# Side-chain swaps in a minibinder against a Devosia response regulator

Target, a Devosia response regulator or one domain of it: MLHGTTVLVIEEEFLIALDIQRMLEALGAGEIFFARSAAEASRQQELWAGAGLAIIDMALQRTAALDLIPQLLGDGVAVVLCSADAALKHARVPQFPNLPVVTKPMAETDLVHAIGKVFSSPV

Starting minibinder, 67 residues: HLSRKERRELRINRKLMKFARILEKYKKNGGDDIDEVIEKVVDKVKEIFENVDIEKVKKLLKKFLSN

A model of the two together, with the target as the first chain:
């Protein structure tokens, strides 16, 4: 499914990040770059500059994440958001209402569905 | 209402949340031997996940434990 795509993952919790890594590898991801926050990822843009997909945890509603997401979208990077708050599964991030949100802990089927959505919308 | 697959995923997720709290406690206490902590974490990861690549687990864990 991912066909060796480089993936950026922004997640502060180790075991959740590991679970995401295992799912992405099963889906055929290439290199997976991890950052614990959007600010950390922004400082290391050279490392993920070739990414085709980003999975971004919105649990820390930080301004750095709000700045980074438009940059990723402008660079042609597909973006999937994740959130620990299951009560917000119907809510959208107001700034990015078209981006899919996957609840944590992620089910692989939900991640596959979200990736399919963002890859099916090339411009 | 939960399928067999959904129940398995829920069990895994409960273990992940419990284990995340253990890691937070270690970070706050500033453990004396990071290699010992890494070994304990790896043992728990093996308990949670089948067929893990231990070197990849350690590499990712060191990323999350470093400043």

The site centred on a target helix bearing Phe14, Leu15, Ala17 and Leu18, bordered by charged residues including Glu13, Asp19, Arg22 and Arg36. The binder covered this patch with Leu16 from helix 1, Val41 and Val45 from helix 2, the loop residue Phe49, and Val57, Leu60, Leu61 and Phe64 from helix 3. Its Lys56 and Lys63 formed salt bridges with target Glu25 and Glu40, respectively.

All structures and effects on binding were computed, reflecting a prediction model's assessment of the interface rather than any measurement. Each candidate was built from and compared with the working design, the best one up to that point.

## L60E

Binder Leu60, in helix 3, rested against target Phe14, Ala17, Leu18 and Phe34. With glutamate there, the candidate ranked lower and was dropped. It could not be placed reliably on the target, probably because burying a carboxylate among nonpolar side chains is costly.

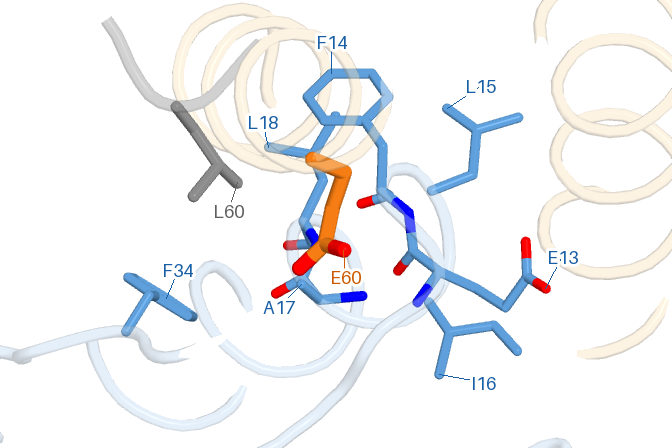
L60E laid onto the earlier pose, with the old side chain gray, the new one orange, and target residues including Phe14, Leu18 and Phe34 blue. The close-ups each come from a single predicted structure, whose polar contacts are dashed; the text counts only contacts that most of the models share.

## N13Q

This swap lengthened Asn13, which touched target Pro105 from binder helix 1. It was predicted to be harmful, and no dependable complex emerged. Since glutamine keeps the amide, its extra length may have been the difficulty.

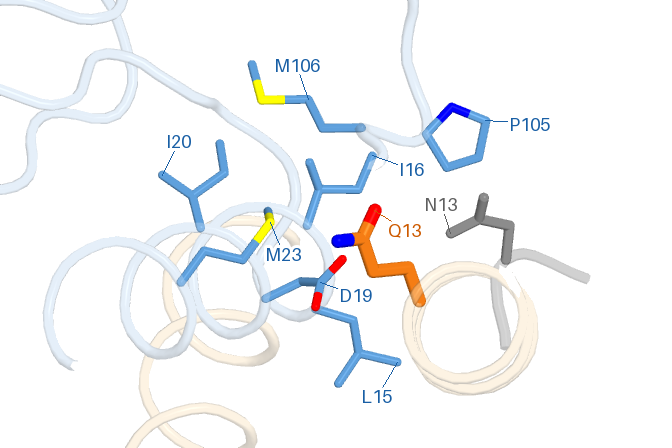
N13Q overlaid on the earlier pose, near target Leu15, Asp19 and Pro105.

## N13D and E50H

Binder Asn13, beside target Pro105, became aspartate, while the loop residue Glu50, which grazed target Arg22, became histidine. The ranking hardly moved, and neither swap was kept. Asp13 had no stable target contact, and His50 made a backbone hydrogen bond to Arg22. Binder Lys63 lost its salt bridge to target Glu40, and Phe64 its contact with target Glu11. Aspartate is about as large as asparagine, so size may have mattered more at position 13 than touching Pro105.

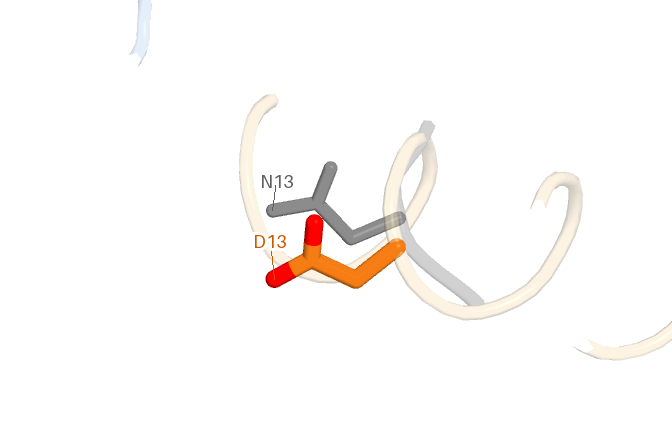
N13D with the old binder laid onto the new pose and no target residue near enough to draw.

## K5N

Lys5, early in binder helix 1, only brushed target Thr109. Asparagine was predicted to be harmless but offered no gain, and lysine stayed. The new residue formed no lasting contact, suggesting that the lysine had contributed little.

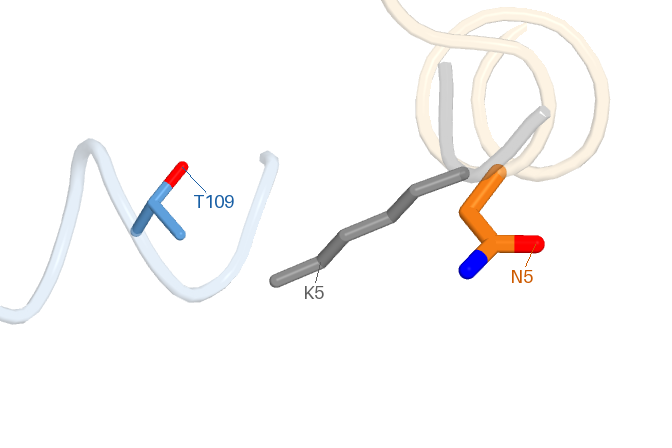
K5N beside target Thr109.

## E50D

The binder's Glu50, in marginal contact with target Arg22, was shortened to aspartate. This candidate ranked level with the working design and was not adopted. Backbone hydrogen bonds appeared from Asp50 to Arg22 and from binder Phe64 to target Arg36. Such peripheral bonds may add little because they compete with water.

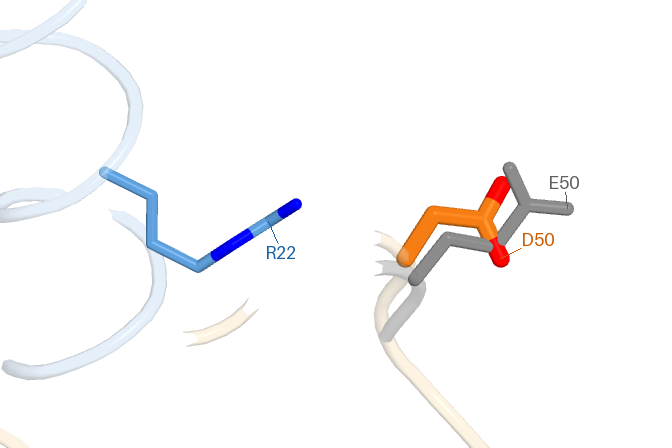
E50D beside target Arg22.

## E9H and L60W

Histidine replaced Glu9 of binder helix 1, which skimmed target Ala107 and Glu108, and tryptophan replaced Leu60 over target Phe14, Ala17, Leu18 and Phe34. The modelled interaction got weaker, leaving no trustworthy pose. The indole may have been too bulky for the leucine's place, although the two swaps were not separated.

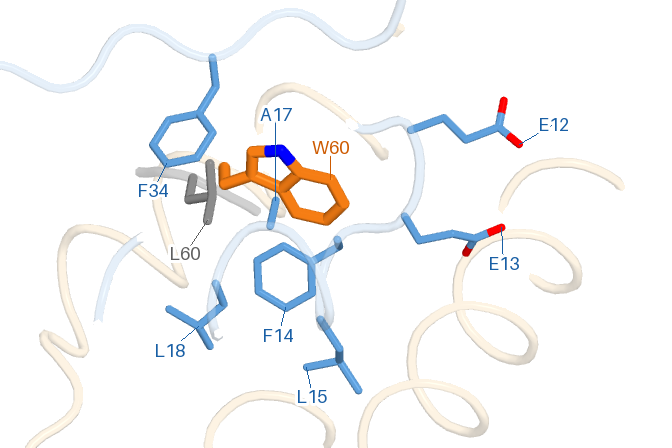
L60W superimposed on the earlier pose, among target Phe14, Ala17, Leu18 and Phe34.

## N13L, F19H and E24T

Three residues of binder helix 1 changed: Asn13, which met target Pro105; Phe19, which lightly touched target Leu15; and Glu24, which had no consistent partner. Together the swaps ranked worse, and the binder's placement became uncertain. A bulkier residue at 13 or a more polar ring at 19 could have been responsible, as could threonine's low helix propensity.

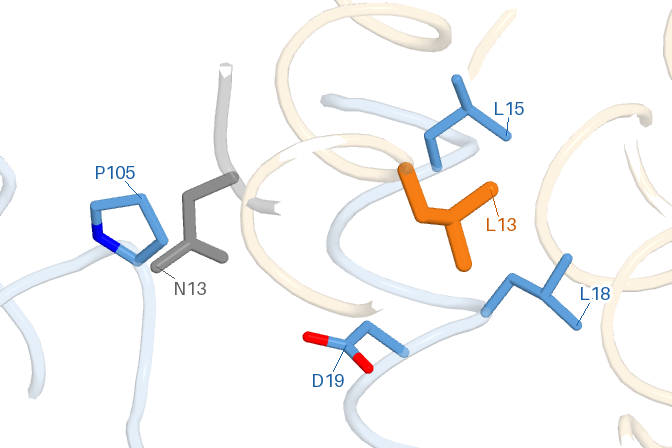
N13L laid onto the earlier pose, with target Leu15, Leu18, Asp19 and Pro105.

## V57P

Val57 of binder helix 3 lay against target Leu18. Proline in its place was predicted to be harmful, and no reliable pose was found. Lacking a backbone amide hydrogen, proline may have disturbed the helix as well as the local fit.

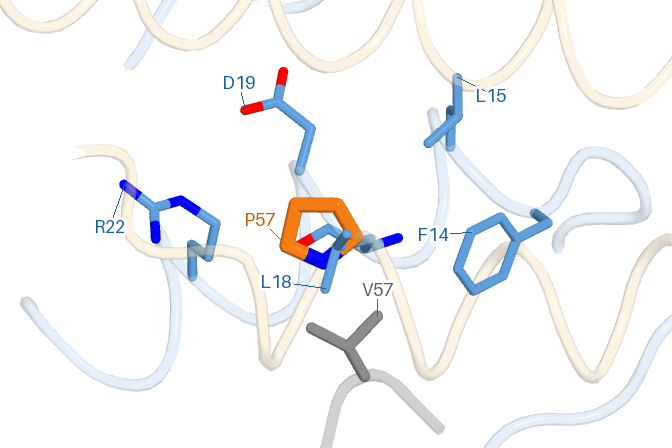
V57P overlaid on the earlier pose, near target Phe14, Leu18 and Arg22.

## V57I

The same binder valine, facing target Leu18, was enlarged to isoleucine. The candidate ranked lower and gave no convincing complex. Isoleucine keeps valine's branching and nonpolar character, so the result suggested that this position had little spare room.

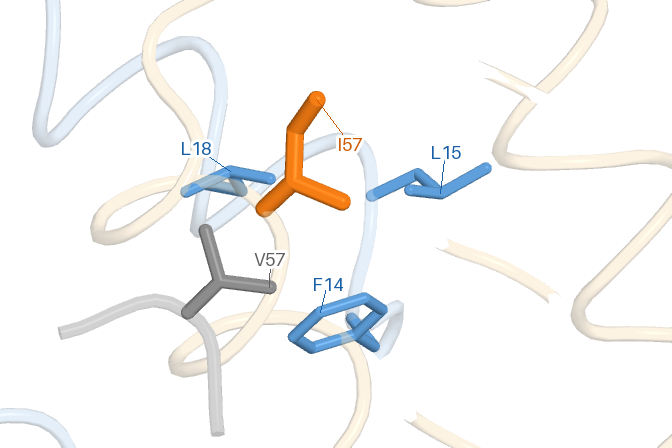
V57I overlaid on the earlier pose, near target Phe14, Leu15 and Leu18.

## A20R

Ala20, in binder helix 1, scarcely reached target Glu13 and Leu15. With arginine there, the candidate ranked far higher and became the working design. Arg20 formed a salt bridge with Glu13. Binder Ile12 gained contact with target Leu15 and binder Leu16 with Glu13, while binder Lys27 came near the similarly charged target Arg36. The long cationic side chain probably reached an acid that alanine could not engage, helping helix 1 settle onto the target.

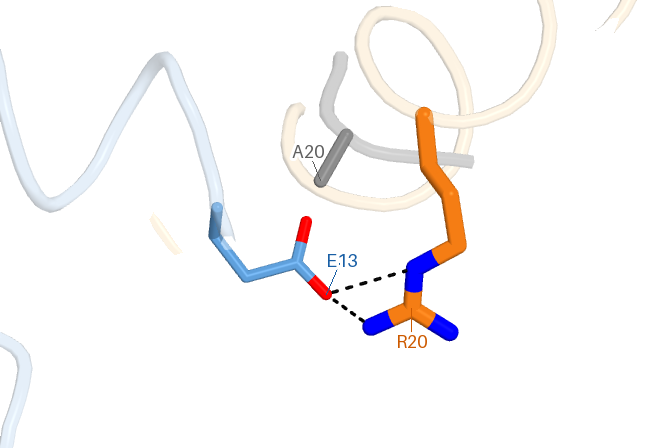
A20R beside target Glu13.

## K63F and N67P

In the working design, Lys63 of helix 3 hydrogen-bonded to target Gln44 and the backbone of target Phe34, and through its own backbone to target Arg36. The binder's terminal Asn67 grazed Arg36. Swapping them for phenylalanine and proline left the ranking essentially unchanged, so neither was carried forward. Phe63 lay across target Phe34, Ala35, Arg36 and Glu40, and both new residues made backbone hydrogen bonds to Arg36. Added packing may have offset the lost polar contacts.

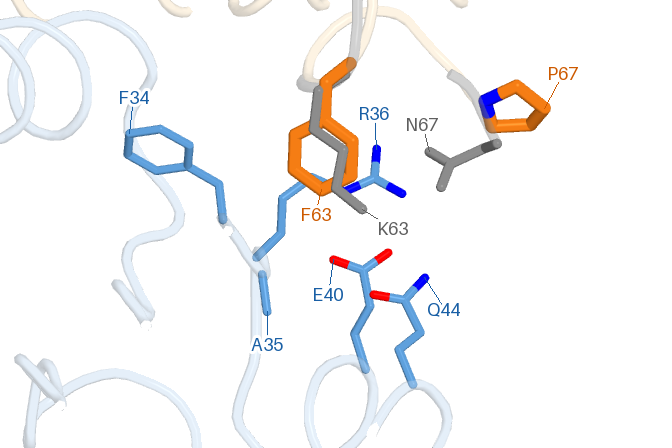
K63F and N67P with target Phe34, Ala35, Arg36, Glu40 and Gln44.

## E9I and S66Q

Binder Glu9, now in slight contact with target Pro105 and Ala107, became isoleucine. Ser66, in the binder's tail and backbone-bonded to target Arg36, became glutamine. The pair was predicted to be helpful, and both were kept. Ile9 nestled against Pro105 and Ala107, while Gln66 preserved the backbone bond. Binder Ile12 gained contact with target Asp19, and binder Lys5 lost its packing against Ala107. A nonpolar side chain plausibly suited this target loop better than an acid, though neither swap was tested alone.

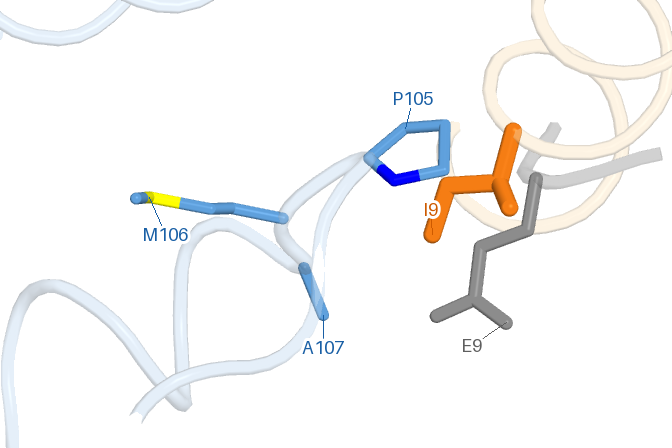
E9I with target Pro105, Met106 and Ala107.

## N67M

Methionine replaced the binder's last residue, Asn67, at the fringe of target Arg36. The candidate ranked worse and was set aside. Met67 touched Arg36 just as faintly, while binder Leu23 lost contact with target Phe14. The contacts at the swapped position did not explain the decline.

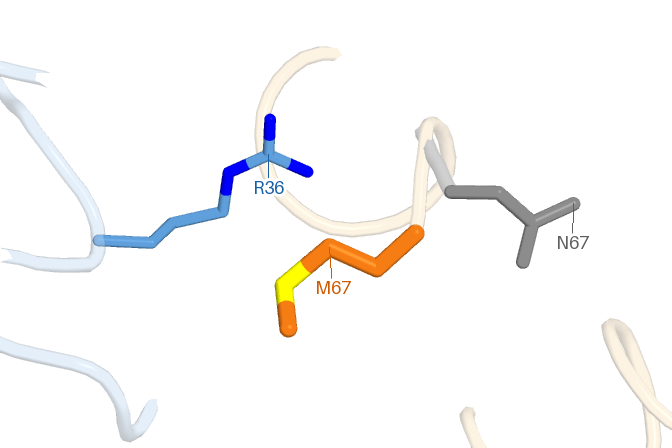
N67M beside target Arg36.

## K5E, L23I and K63F

In binder helix 1, Lys5 brushed target Thr109 and Leu23 leaned on target Phe14. Binder Lys63 had a salt bridge to target Glu40 and a backbone hydrogen bond to target Arg36. With all three swapped, the modelled interaction got stronger, and this became the working design.

Glu5 met target Ala107 and hydrogen-bonded to the backbone of target Glu108, despite that residue's like charge. Ile23 stayed on Phe14. Phe63 kept the backbone bond and covered target Phe34, Ala35, Arg36 and Glu40. The gain could not be assigned to one swap, particularly as K63F had brought none alongside N67P.

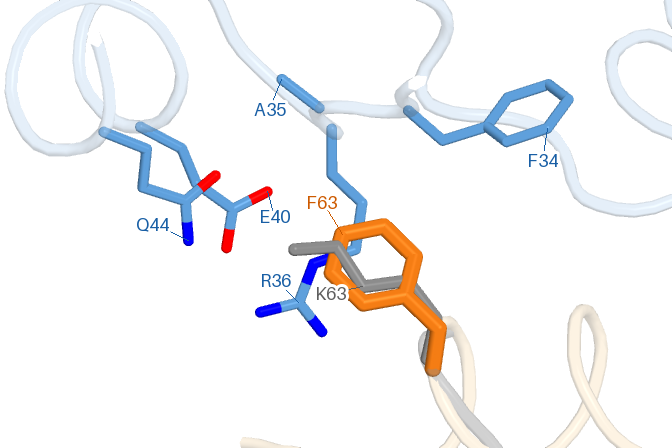
K63F with target Phe34, Ala35, Arg36, Glu40 and Gln44.

## I48V and F49Y

Ile48 of binder helix 2 contacted target Leu15, and the adjacent Phe49 spanned target Leu15, Leu18, Asp19 and Arg22. Valine and tyrosine ranked about the same and were not retained. Tyr49 added a hydrogen bond to Asp19, but binder positions 16, 48 and 49 all stopped packing against Leu15. A backbone bond to Arg22 shifted from binder Glu50 to Asn51. The new polar contact may have balanced the lost packing.

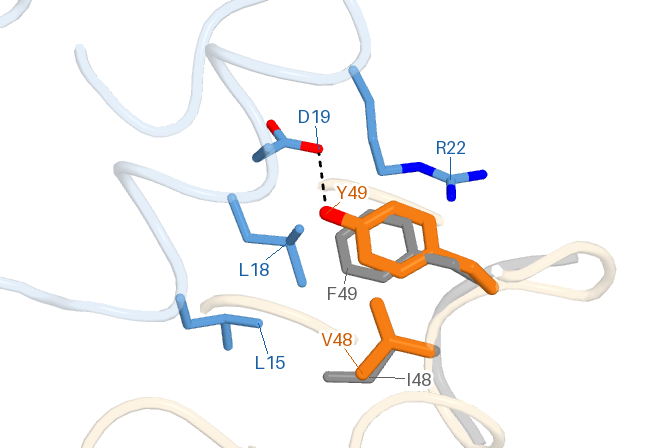
F49Y and I48V with target Leu15, Leu18, Asp19 and Arg22.

## F19M and F64N

Phe19 of binder helix 1 sat on target Phe14 and Leu15, while Phe64 of helix 3 contacted target Glu11 through Phe14, Ala17 and Arg36. The candidate carrying methionine and asparagine ranked far lower, with no credible pose. A small amide probably could not fill the space of the Phe64 ring, although losing the ring at 19 may also have contributed.

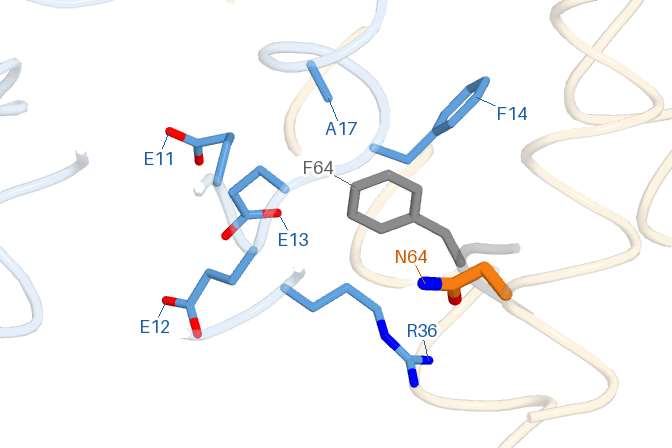
F64N laid onto the earlier pose, among target Glu11 through Phe14, Ala17 and Arg36.

## K15R

Lys15, in binder helix 1, made glancing contact with target Leu15. Arginine was predicted to be harmless, without any advantage, and lysine remained. Arg15 touched Leu15 no more closely, consistent with a charge-preserving swap at the interface's edge.

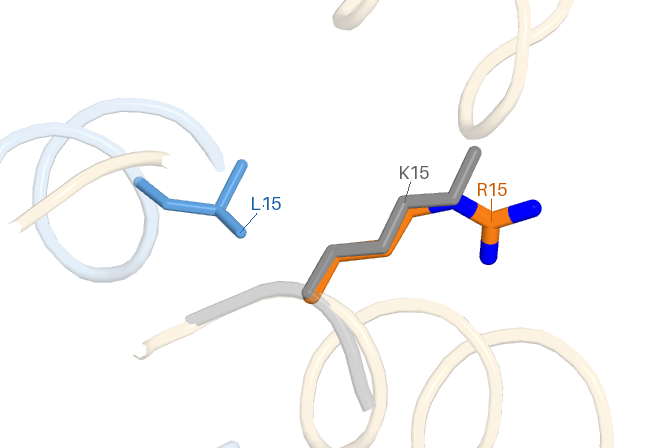
K15R beside target Leu15.

## The final design and what the target favored

The best design overall was: HLSREERRILRINRKLMKFRRIIEKYKKNGGDDIDEVIEKVVDKVKEIFENVDIEKVKKLLKFFLQN

It carried A20R, E9I, S66Q, K5E, L23I and K63F, ranked far higher than the start, and had a confidently predicted interface.

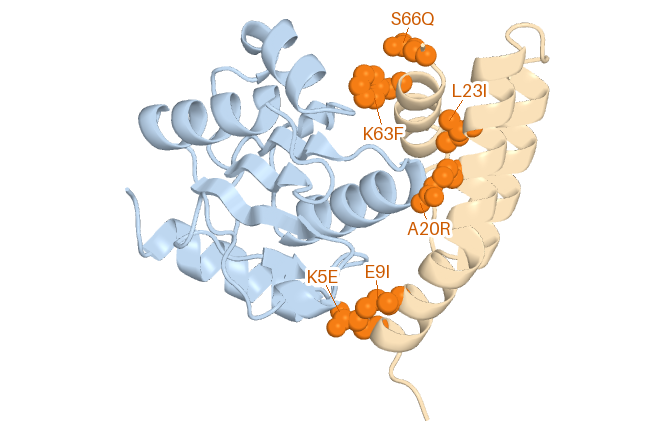
The final complex, with the target pale blue, the binder pale orange and side chains that differ from the start as orange spheres.

The predictions favored a closely fitted nonpolar surface over target Phe14, Leu15, Ala17 and Leu18. The binder supplied it with aliphatic residues at 12, 16, 23, 41, 45, 48, 57, 60 and 61, and aromatic rings at 19, 49 and 64. At the rim, the clearest preference was for binder Arg20 opposite target Glu13, and the final model also paired binder Arg8 with target Asp19 and binder Lys56 with target Glu25. Binder Ile9 and Glu5 along target Pro105 to Glu108, and binder Phe63 over target Phe34 to Arg36, were favored only as parts of combinations.

The predictions disfavored an acid at binder position 60, proline or isoleucine at 57, glutamine at 13 and methionine at 67. Combined swaps also cautioned against tryptophan at 60, leucine at 13 and replacing the phenylalanines at 19 and 64. Extra backbone hydrogen bonds at the periphery were not enough to raise the ranking. Overall, the predictions favored preserving the size and shape of the nonpolar core while matching the charged and nonpolar patches around it.